The starting design is a 69-residue minibinder, made of one strand and three helices, set against a metalloendopeptidase from an orb-weaver spider (Araneidae).

Target sequence: MVQKWCLGVRGRIVVALAALELARNTCVRLVQRTNETDYVSLFRGDGCYSMVGRMGGEQKLSLASGGCDQVGIVIHEFMHALGFWHEQSRVDRDDYVTIRWGNIQRGTENNFQKYNTYIQQTLEEEYDYASLLHYSRRAFSRNSLPTVEPKNFVGNFIIGQRLALSPTDIRKINKLYNCTQYL

Starting design: VRIYIDFGEDDDEFKRRLRKYISNDDDFNSILSLFRAQGLIDDDDDDDDDERRRRIRAALMSFFRRLFN

In silico complex, binder last:
Amino acid sequence: MVQKWCLGVRGRIVVALAALELARNTCVRLVQRTNETDYVSLFRGDGCYSMVGRMGGEQKLSLASGGCDQVGIVIHEFMHALGFWHEQSRVDRDDYVTIRWGNIQRGTENNFQKYNTYIQQTLEEEYDYASLLHYSRRAFSRNSLPTVEPKNFVGNFIIGQRLALSPTDIRKINKLYNCTQYL
Amino acid sequence: VRIYIDFGEDDDEFKRRLRKYISNDDDFNSILSLFRAQGLIDDDDDDDDDERRRRIRAALMSFFRRLFN
């Protein structure tokens, strides 16, 4: 009998595929815990989410049933665990997108705050509309109208993609973790 | 860098459930080989071969379509 919050066969396979994609492009390796004190505990929570950065000890990463079993979504959550915030939370985001505050679901506006920590850097990379960490046009919309509008024409077609690591995502991971063989 | 992962289910339980979906021994072993190559199952048979990982990924995508189509 499988407990409600276990990933099951589908979930573990999708995580293995995400691990392969990270291993192909970066020096990041997802490996099974044995007795390490710092680890990511995968479970079926309410939504797809992760803490940002290494927290020390057990840290949870949620992959809800029915919605989070996609390789790009799993990589997105592990990018959070690696220390990356959402792309539209960059201090310079207002040069690249317009936030439509009036269209955001009440009580969720803090999801559009800019974050600036000592470990969250642009890593000398330009704003990336194609990032796995970029919100879609209607993220947290109360009225089906856009909440994030790119100022670049191409951005309208690509923000919110969850298919693959972008070239910039790969470079940022490899810079942050000094994956010299992949730069 | 390594991210250590707890799936919340031990390897024997995962293997037992995987066997319920997969009767073909080659398919079953191919999926286990993916987990071994990534270090996602506790097994000394790991082989750090990029070519092997690429072949396993292709086989897994084919299997994934059959299992969850």
């Amino acid at each position: 009998m499988v407990q409600k919050w276990c990933l099951g066969v589908r979930g573990r396979i999708v995580v293995a595929l995400a691990a392969l994609e990270l291993a192909r492009n970066t020096c990041v390796r997802l490996v099974q815990r044995t007795n390490e004190t710092d680890y990511v505990s995968l479970f079926r929570g309410d939504g797809c989410y992760s803490m940002v950065g290494r927290m020390g000890g057990e840290q949870k990463l949620s992959l809800a049933s029915g919605g989070c079993d996609q390789v790009g979504i799993v990589i997105h959550e592990f990018m959070h665990a690696l220390g990356f915030w959402h792309e539209q939370s960059r201090v310079d985001r207002d040069d690249y997108v317009t936030i439509r505050w009036g269209n955001i679901q009440r009580g969720t506006e803090n999801n559009f705050q800019k974050y600036n920590t000592y470990i969250q850097q642009t890593l000398e990379e330009e704003y990336d509309y194609a990032s796995l960490l970029h919100y879609s046009r209607r993220a947290f919309s109360r009225n089906s109208l856009p909440t994030v509008e790119p100022k670049n024409f191409v951005g309208n077609f690509i923000i919110g993609q969850r298919l693959a690591l972008s070239p910039t995502d790969i470079r940022k991971i490899n810079k942050l973790y000094n994956c010299t063989q992949y730069l | 860098v390594r991210i250590y992962i707890d799936f919340g289910e031990d390897d024997d339980e995962f293997k037992r459930r995987l066997r319920k979906y997969i009767s073909n021994d080659d398919d079953f072993n191919s999926i286990l080989s993916l987990f071994r190559a990534q270090g996602l199952i506790d097994d000394d048979d790991d082989d750090d071969d990029d070519e092997r990982r690429r072949r396993i990924r292709a086989a897994l995508m084919s299997f994934f379509r059959r299992l969850f189509n």

The binder's strand, V1 to D6, forms backbone hydrogen bonds with two target strands, one around V31 and the other around V40. Its helices rest against the target helix that runs from V9 to R24. Every structure and outcome here comes from a model, and none has been checked by experiment. Each step applies swaps to the parent, the best design so far, and is judged against it.

## Step 1: positions 2 and 5

The swaps are R to D at position 2 and I to N at position 5. R2 touches target V31, while I5 nestles among target L30, L42 and F78. The pair is predicted to be severely damaging, and no reliable pose emerges. Placing a polar amide among hydrophobic residues is a plausible cause, though the charge reversal may contribute.

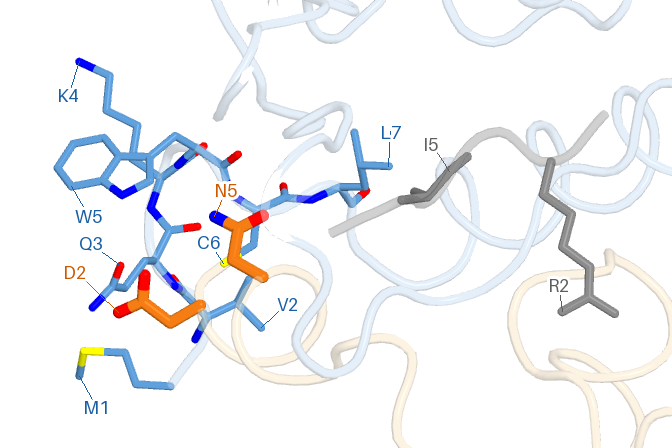
I5N and R2D overlaid on the parent's pose, with old side chains gray, new ones orange and target residues M1 to L7 blue. Here and below, any dashes link polar atoms that lie close in one sampled model; the text follows the consensus of the predictions, so the two can differ.

## Step 2: positions 3 and 4

Next come I to L at position 3 and Y to E at position 4. I3 contacts target L30, V40, F78 and L82, and Y4 lies across target V31, R33, E36 and Y39. The prediction is that these swaps are damaging, with the binder's placement left uncertain. Glutamate may suffer from lacking a ring and sitting near target E36, but leucine's share is unknown.

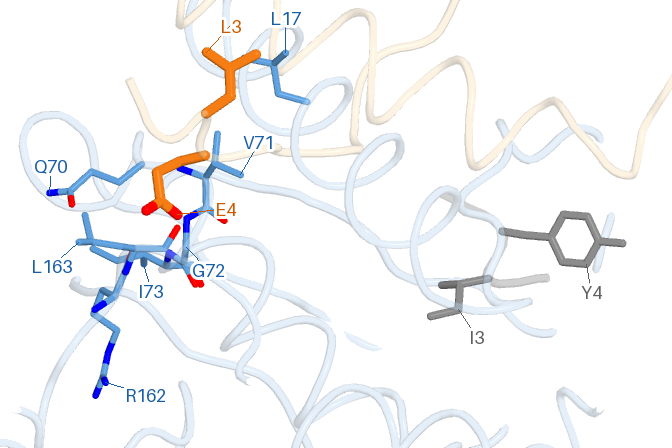
I3L and Y4E overlaid on the parent's pose, with target residues including L17, V71 and L163.

## Step 3: positions 5, 38 and 41

This step changes I to E at position 5, Q to Y at position 38 and I to H at position 41. I5 occupies its hydrophobic pocket, Q38 touches target L20, and the backbone of I41 bonds to target Q32. Together they are predicted to be highly damaging, and the model cannot settle on a pose. Burying a charge at position 5 is the likeliest problem, although no swap is isolated.

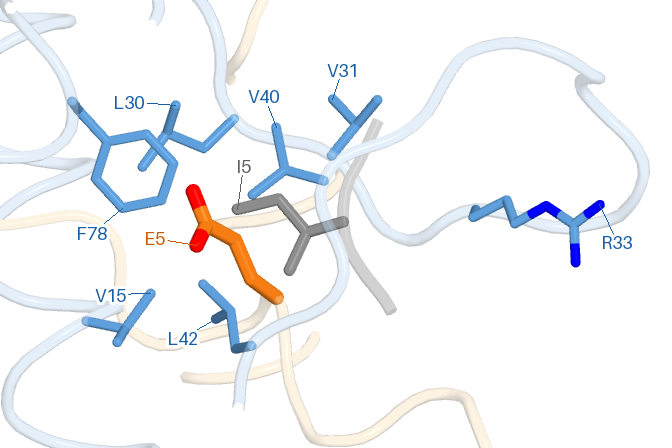
I5E overlaid on the parent's pose, near target L30, L42 and F78.

## Step 4: position 5

A single swap, I to L at position 5, alters the side chain facing target L30, L42 and F78. It is predicted to be tolerated, with essentially no change. Leucine retains those contacts and the backbone bonds and adds target V40, while other contacts come and go. Similar size and hydrophobicity probably suffice here. The parent keeps I5.

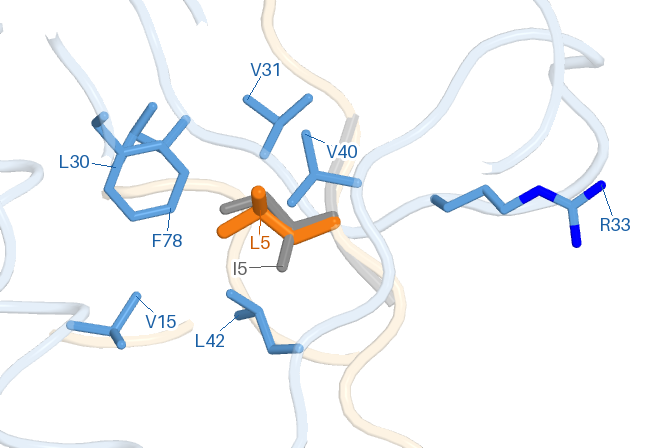
I5L among target L30, V40, L42 and F78.

## Step 5: positions 1, 3 and 67

The swaps are V to M at position 1, I to M at position 3 and L to I at position 67. V1 touches target V28 and Y177, I3 sits by target F78 and L82, and L67 has no stable partner. This trio is predicted to be strongly advantageous and becomes the parent.

M1 trades target V28 for L82, M3 adds target A81, and I67 meets target A19 and L20. The pose also shifts, leaving binder F68 against target V15, A16, A19, L30 and Q32. Flexible methionines may fill the hydrophobic surface better, but the credit belongs to all three swaps jointly.

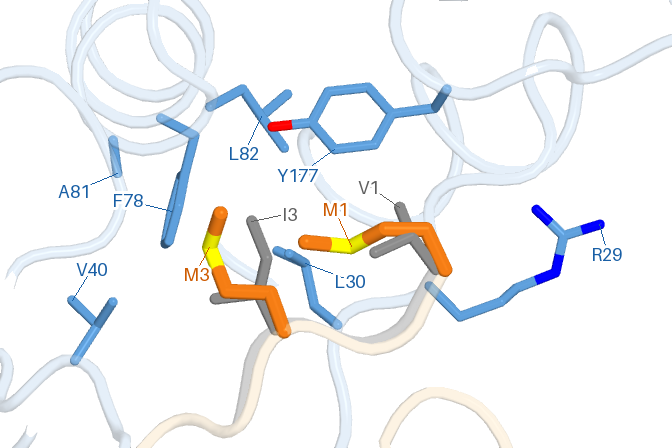
I3M and V1M beside target F78, A81, L82 and Y177.

## Step 6: positions 17, 63 and 68

Here the swaps are R to L at position 17, F to V at position 63 and F to Q at position 68. R17 touches target V9, F63 covers target A16 and L20, and F68 holds the patch just described. A very damaging effect is predicted, with no dependable pose. Removing two aromatic rings probably strips away too much hydrophobic packing.

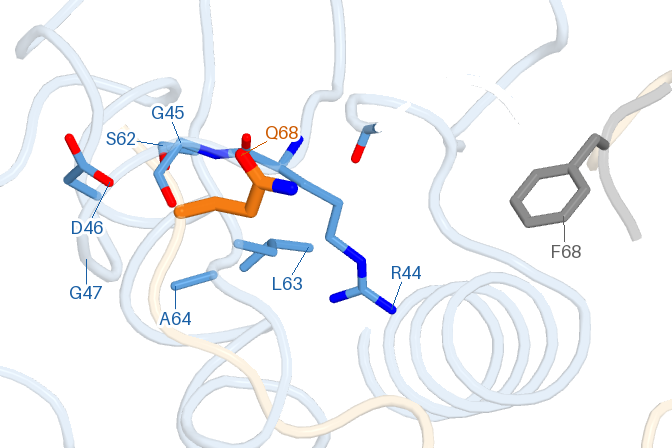
F68Q overlaid on the parent's pose, with target residues including K4, R44 and L63.

## Step 7: positions 7 and 14

This step changes F to I at positions 7 and 14. F7 contacts target L7, R12, V15, Q32 and L42, and F14 contacts target V9 and R12. The double swap is predicted to be severely damaging, and the binder finds no clear placement. Isoleucine is hydrophobic too, so reach and flat shape probably matter at one or both sites.

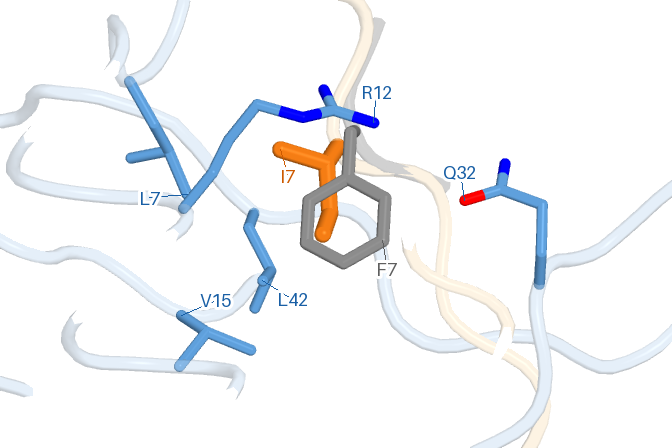
F7I near target L7, R12, V15, Q32 and L42.

## Step 8: positions 4 and 14

The swaps are Y to F at position 4, which lies against target V31, R33, E36 and Y39, and F to L at position 14, which touches target V9 and R12. They are predicted to be highly damaging. F4 keeps every contact, but L14 loses target V9, and the salt bridge from binder D11 to target R12 disappears. That points toward position 14, without clearing the loss of tyrosine's hydroxyl.

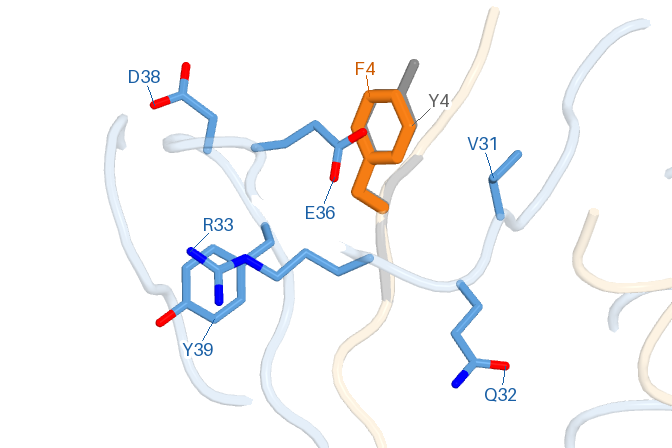
Y4F against target V31, R33, E36 and Y39.

## Step 9: positions 1 and 68

Now come M to F at position 1 and F to V at position 68. M1 touches target L82 and Y177, while F68 spans its broad patch and forms a backbone bond with target Q32. The model predicts a strongly damaging result. F1 keeps its predecessor's contacts and adds target V28, whereas V68 holds no lasting contact at all. Valine is probably too small for this patch.

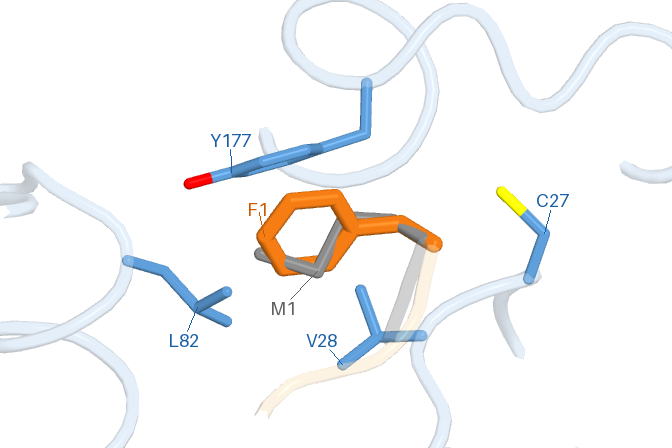
M1F beside target C27, V28, L82 and Y177.

## Step 10: position 38

The lone swap is Q to R at position 38, where the parent's glutamine touches target V71. It is predicted to be advantageous, and R38 is carried forward. Arginine keeps that contact, forms a salt bridge with target E21 and hydrogen-bonds to the backbone of target L163. Its length and positive tip appear well matched to a site with both nonpolar and acidic partners.

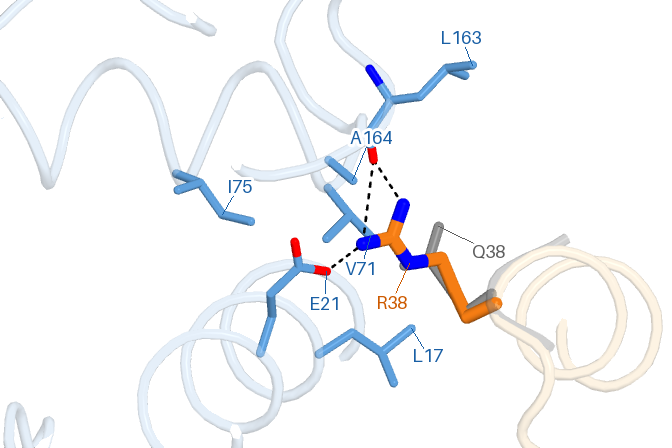
Q38R with target E21, V71 and L163.

## Step 11: positions 11 and 33

This step changes D to L at position 11 and S to G at position 33. D11 makes the salt bridge with target R12, and S33 has no regular target contact. The combination is predicted to be very damaging and yields no trustworthy pose. Leucine cannot pair with a charge, and glycine may loosen the binder's second helix.

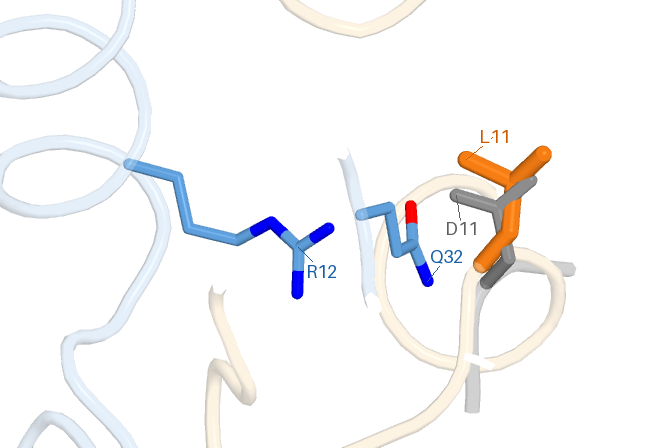
D11L near target R12 and Q32.

## Step 12: position 11

D to L at position 11 now comes alone, replacing the partner of target R12. By itself it is predicted to be severely damaging, again without a settled pose. The glycine is therefore not needed to explain step 11, and the lost charge pair is the likely cause.

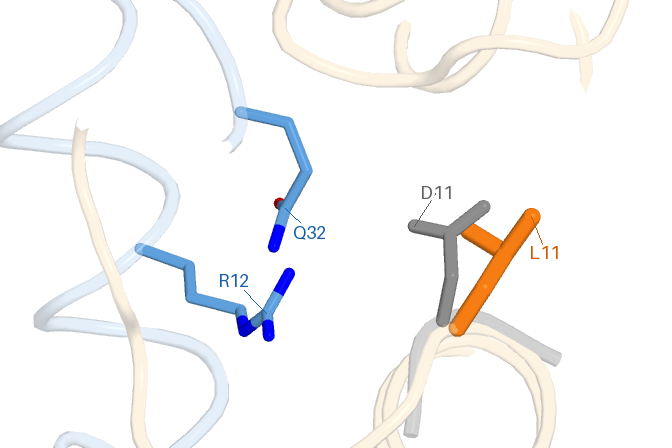
D11L as a single swap, with target R12 and Q32.

## Step 13: positions 10, 29 and 30

The swaps are D to S at position 10, N to K at position 29 and S to D at position 30. Only S30 has a steady partner, through a hydrogen bond to target R10. This set is predicted to be damaging. None of the new residues engages the target consistently, the pose moves, and binder D11 loses its salt bridge. The harm may be partly indirect.

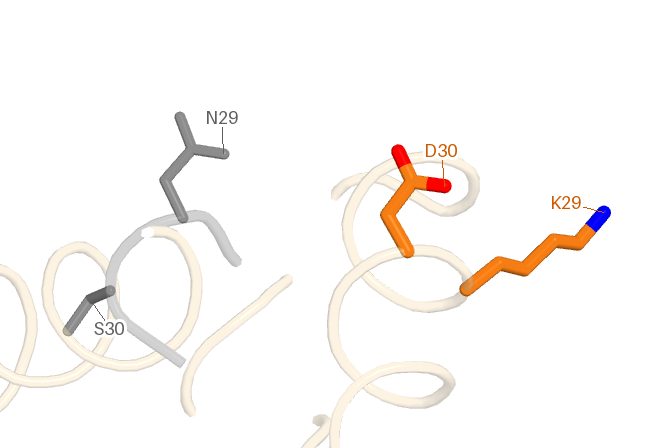
S30D and N29K, with the parent overlaid on the new pose and no target residue near enough to draw.

## Step 14: positions 11 and 64

Here D to L at position 11 joins F to M at position 64. D11 pairs with target R12, and F64 rests on target R12, I13 and A16. The predicted effect is highly damaging. M64 preserves all three contacts, but L11 only grazes target R12 and Q32. Given step 12, the missing aspartate could account for this alone.

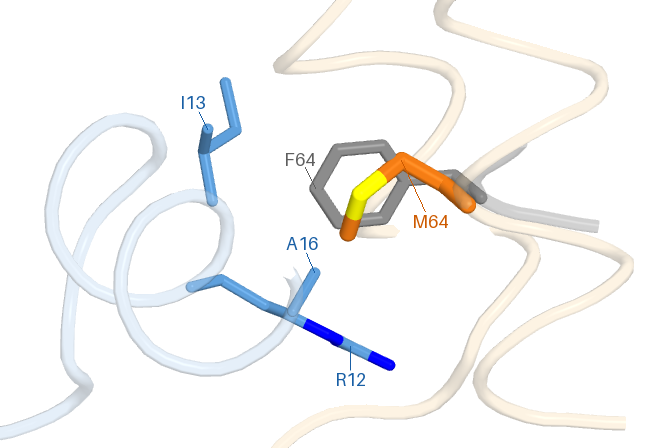
F64M against target R12, I13 and A16.

## Step 15: position 5

I to L at position 5 returns in the current parent, where I5 still contacts target L30, L42 and F78. This time it is predicted to be severely damaging, and no convincing pose forms. The contacts do not explain the contrast with step 4. Perhaps the neighboring M3 or the shifted pose leaves less room for a differently branched side chain.

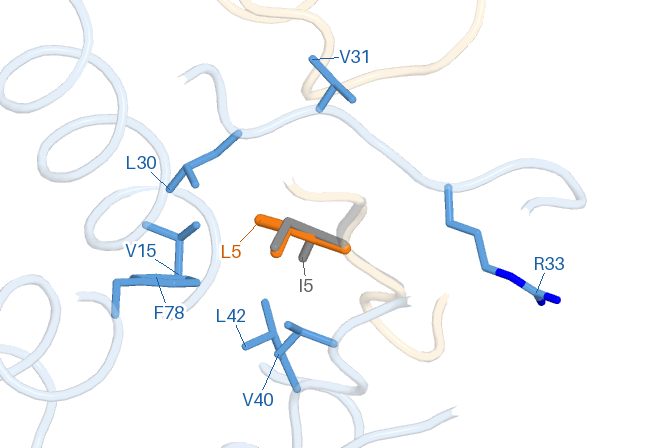
I5L with target L30, V40, L42 and F78.

## Step 16: positions 21 and 64

The swaps are Y to F at position 21, which touches target V9, and F to M at position 64, which touches target R12, I13 and A16. The pair is predicted to be advantageous and becomes the parent. Both residues keep the same partners. Elsewhere, binder F63 gains target L17 and binder E9 loses a salt bridge with target R12. Subtler packing may be responsible, but the contacts offer no clear explanation, and neither swap is tested alone.

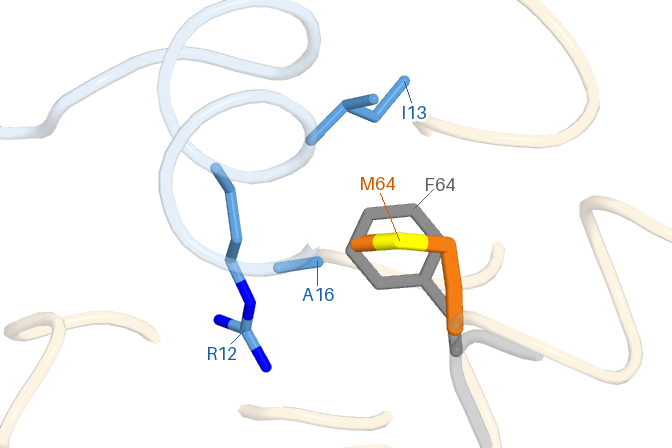
F64M beside target R12, I13 and A16.

## What the predictions favor

The best design is that of step 16. It carries M1, M3, F21, R38, M64 and I67, and is predicted to be far better than the start, with a confidently modelled interface.

Final design: MRMYIDFGEDDDEFKRRLRKFISNDDDFNSILSLFRARGLIDDDDDDDDDERRRRIRAALMSFMRRIFN

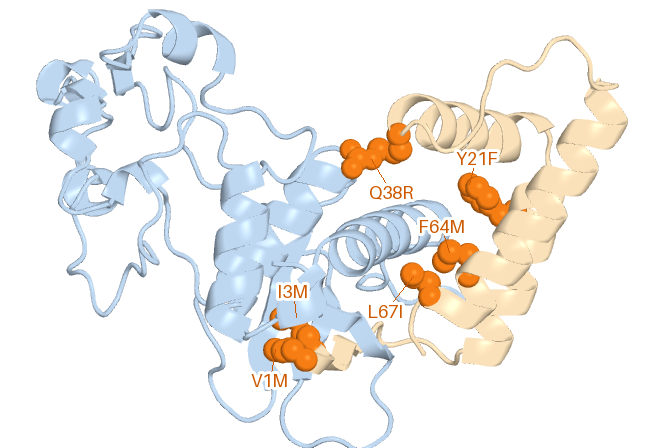
The final complex, with the target pale blue, the binder pale orange and side chains changed from the start as orange spheres.

The predictions favor a binder strand that pairs with the target's backbone and presents hydrophobic side chains toward target F78 and L82: methionines at positions 1 and 3, and isoleucine at 5. Along the target helix, they favor keeping phenylalanine at binder positions 7, 14, 63 and 68, supported by nonpolar F21, M64 and I67, though this evidence comes from combined swaps. The clearest single-swap lessons concern charge: aspartate at 11 for target R12, and arginine at 38 for target E21.

The predictions argue against polar side chains at position 5, smaller replacements for the aromatic residues at 7, 14, 63 and 68, and giving up the acid at 11. Even a conservative swap that is tolerated in one parent can be damaging in another.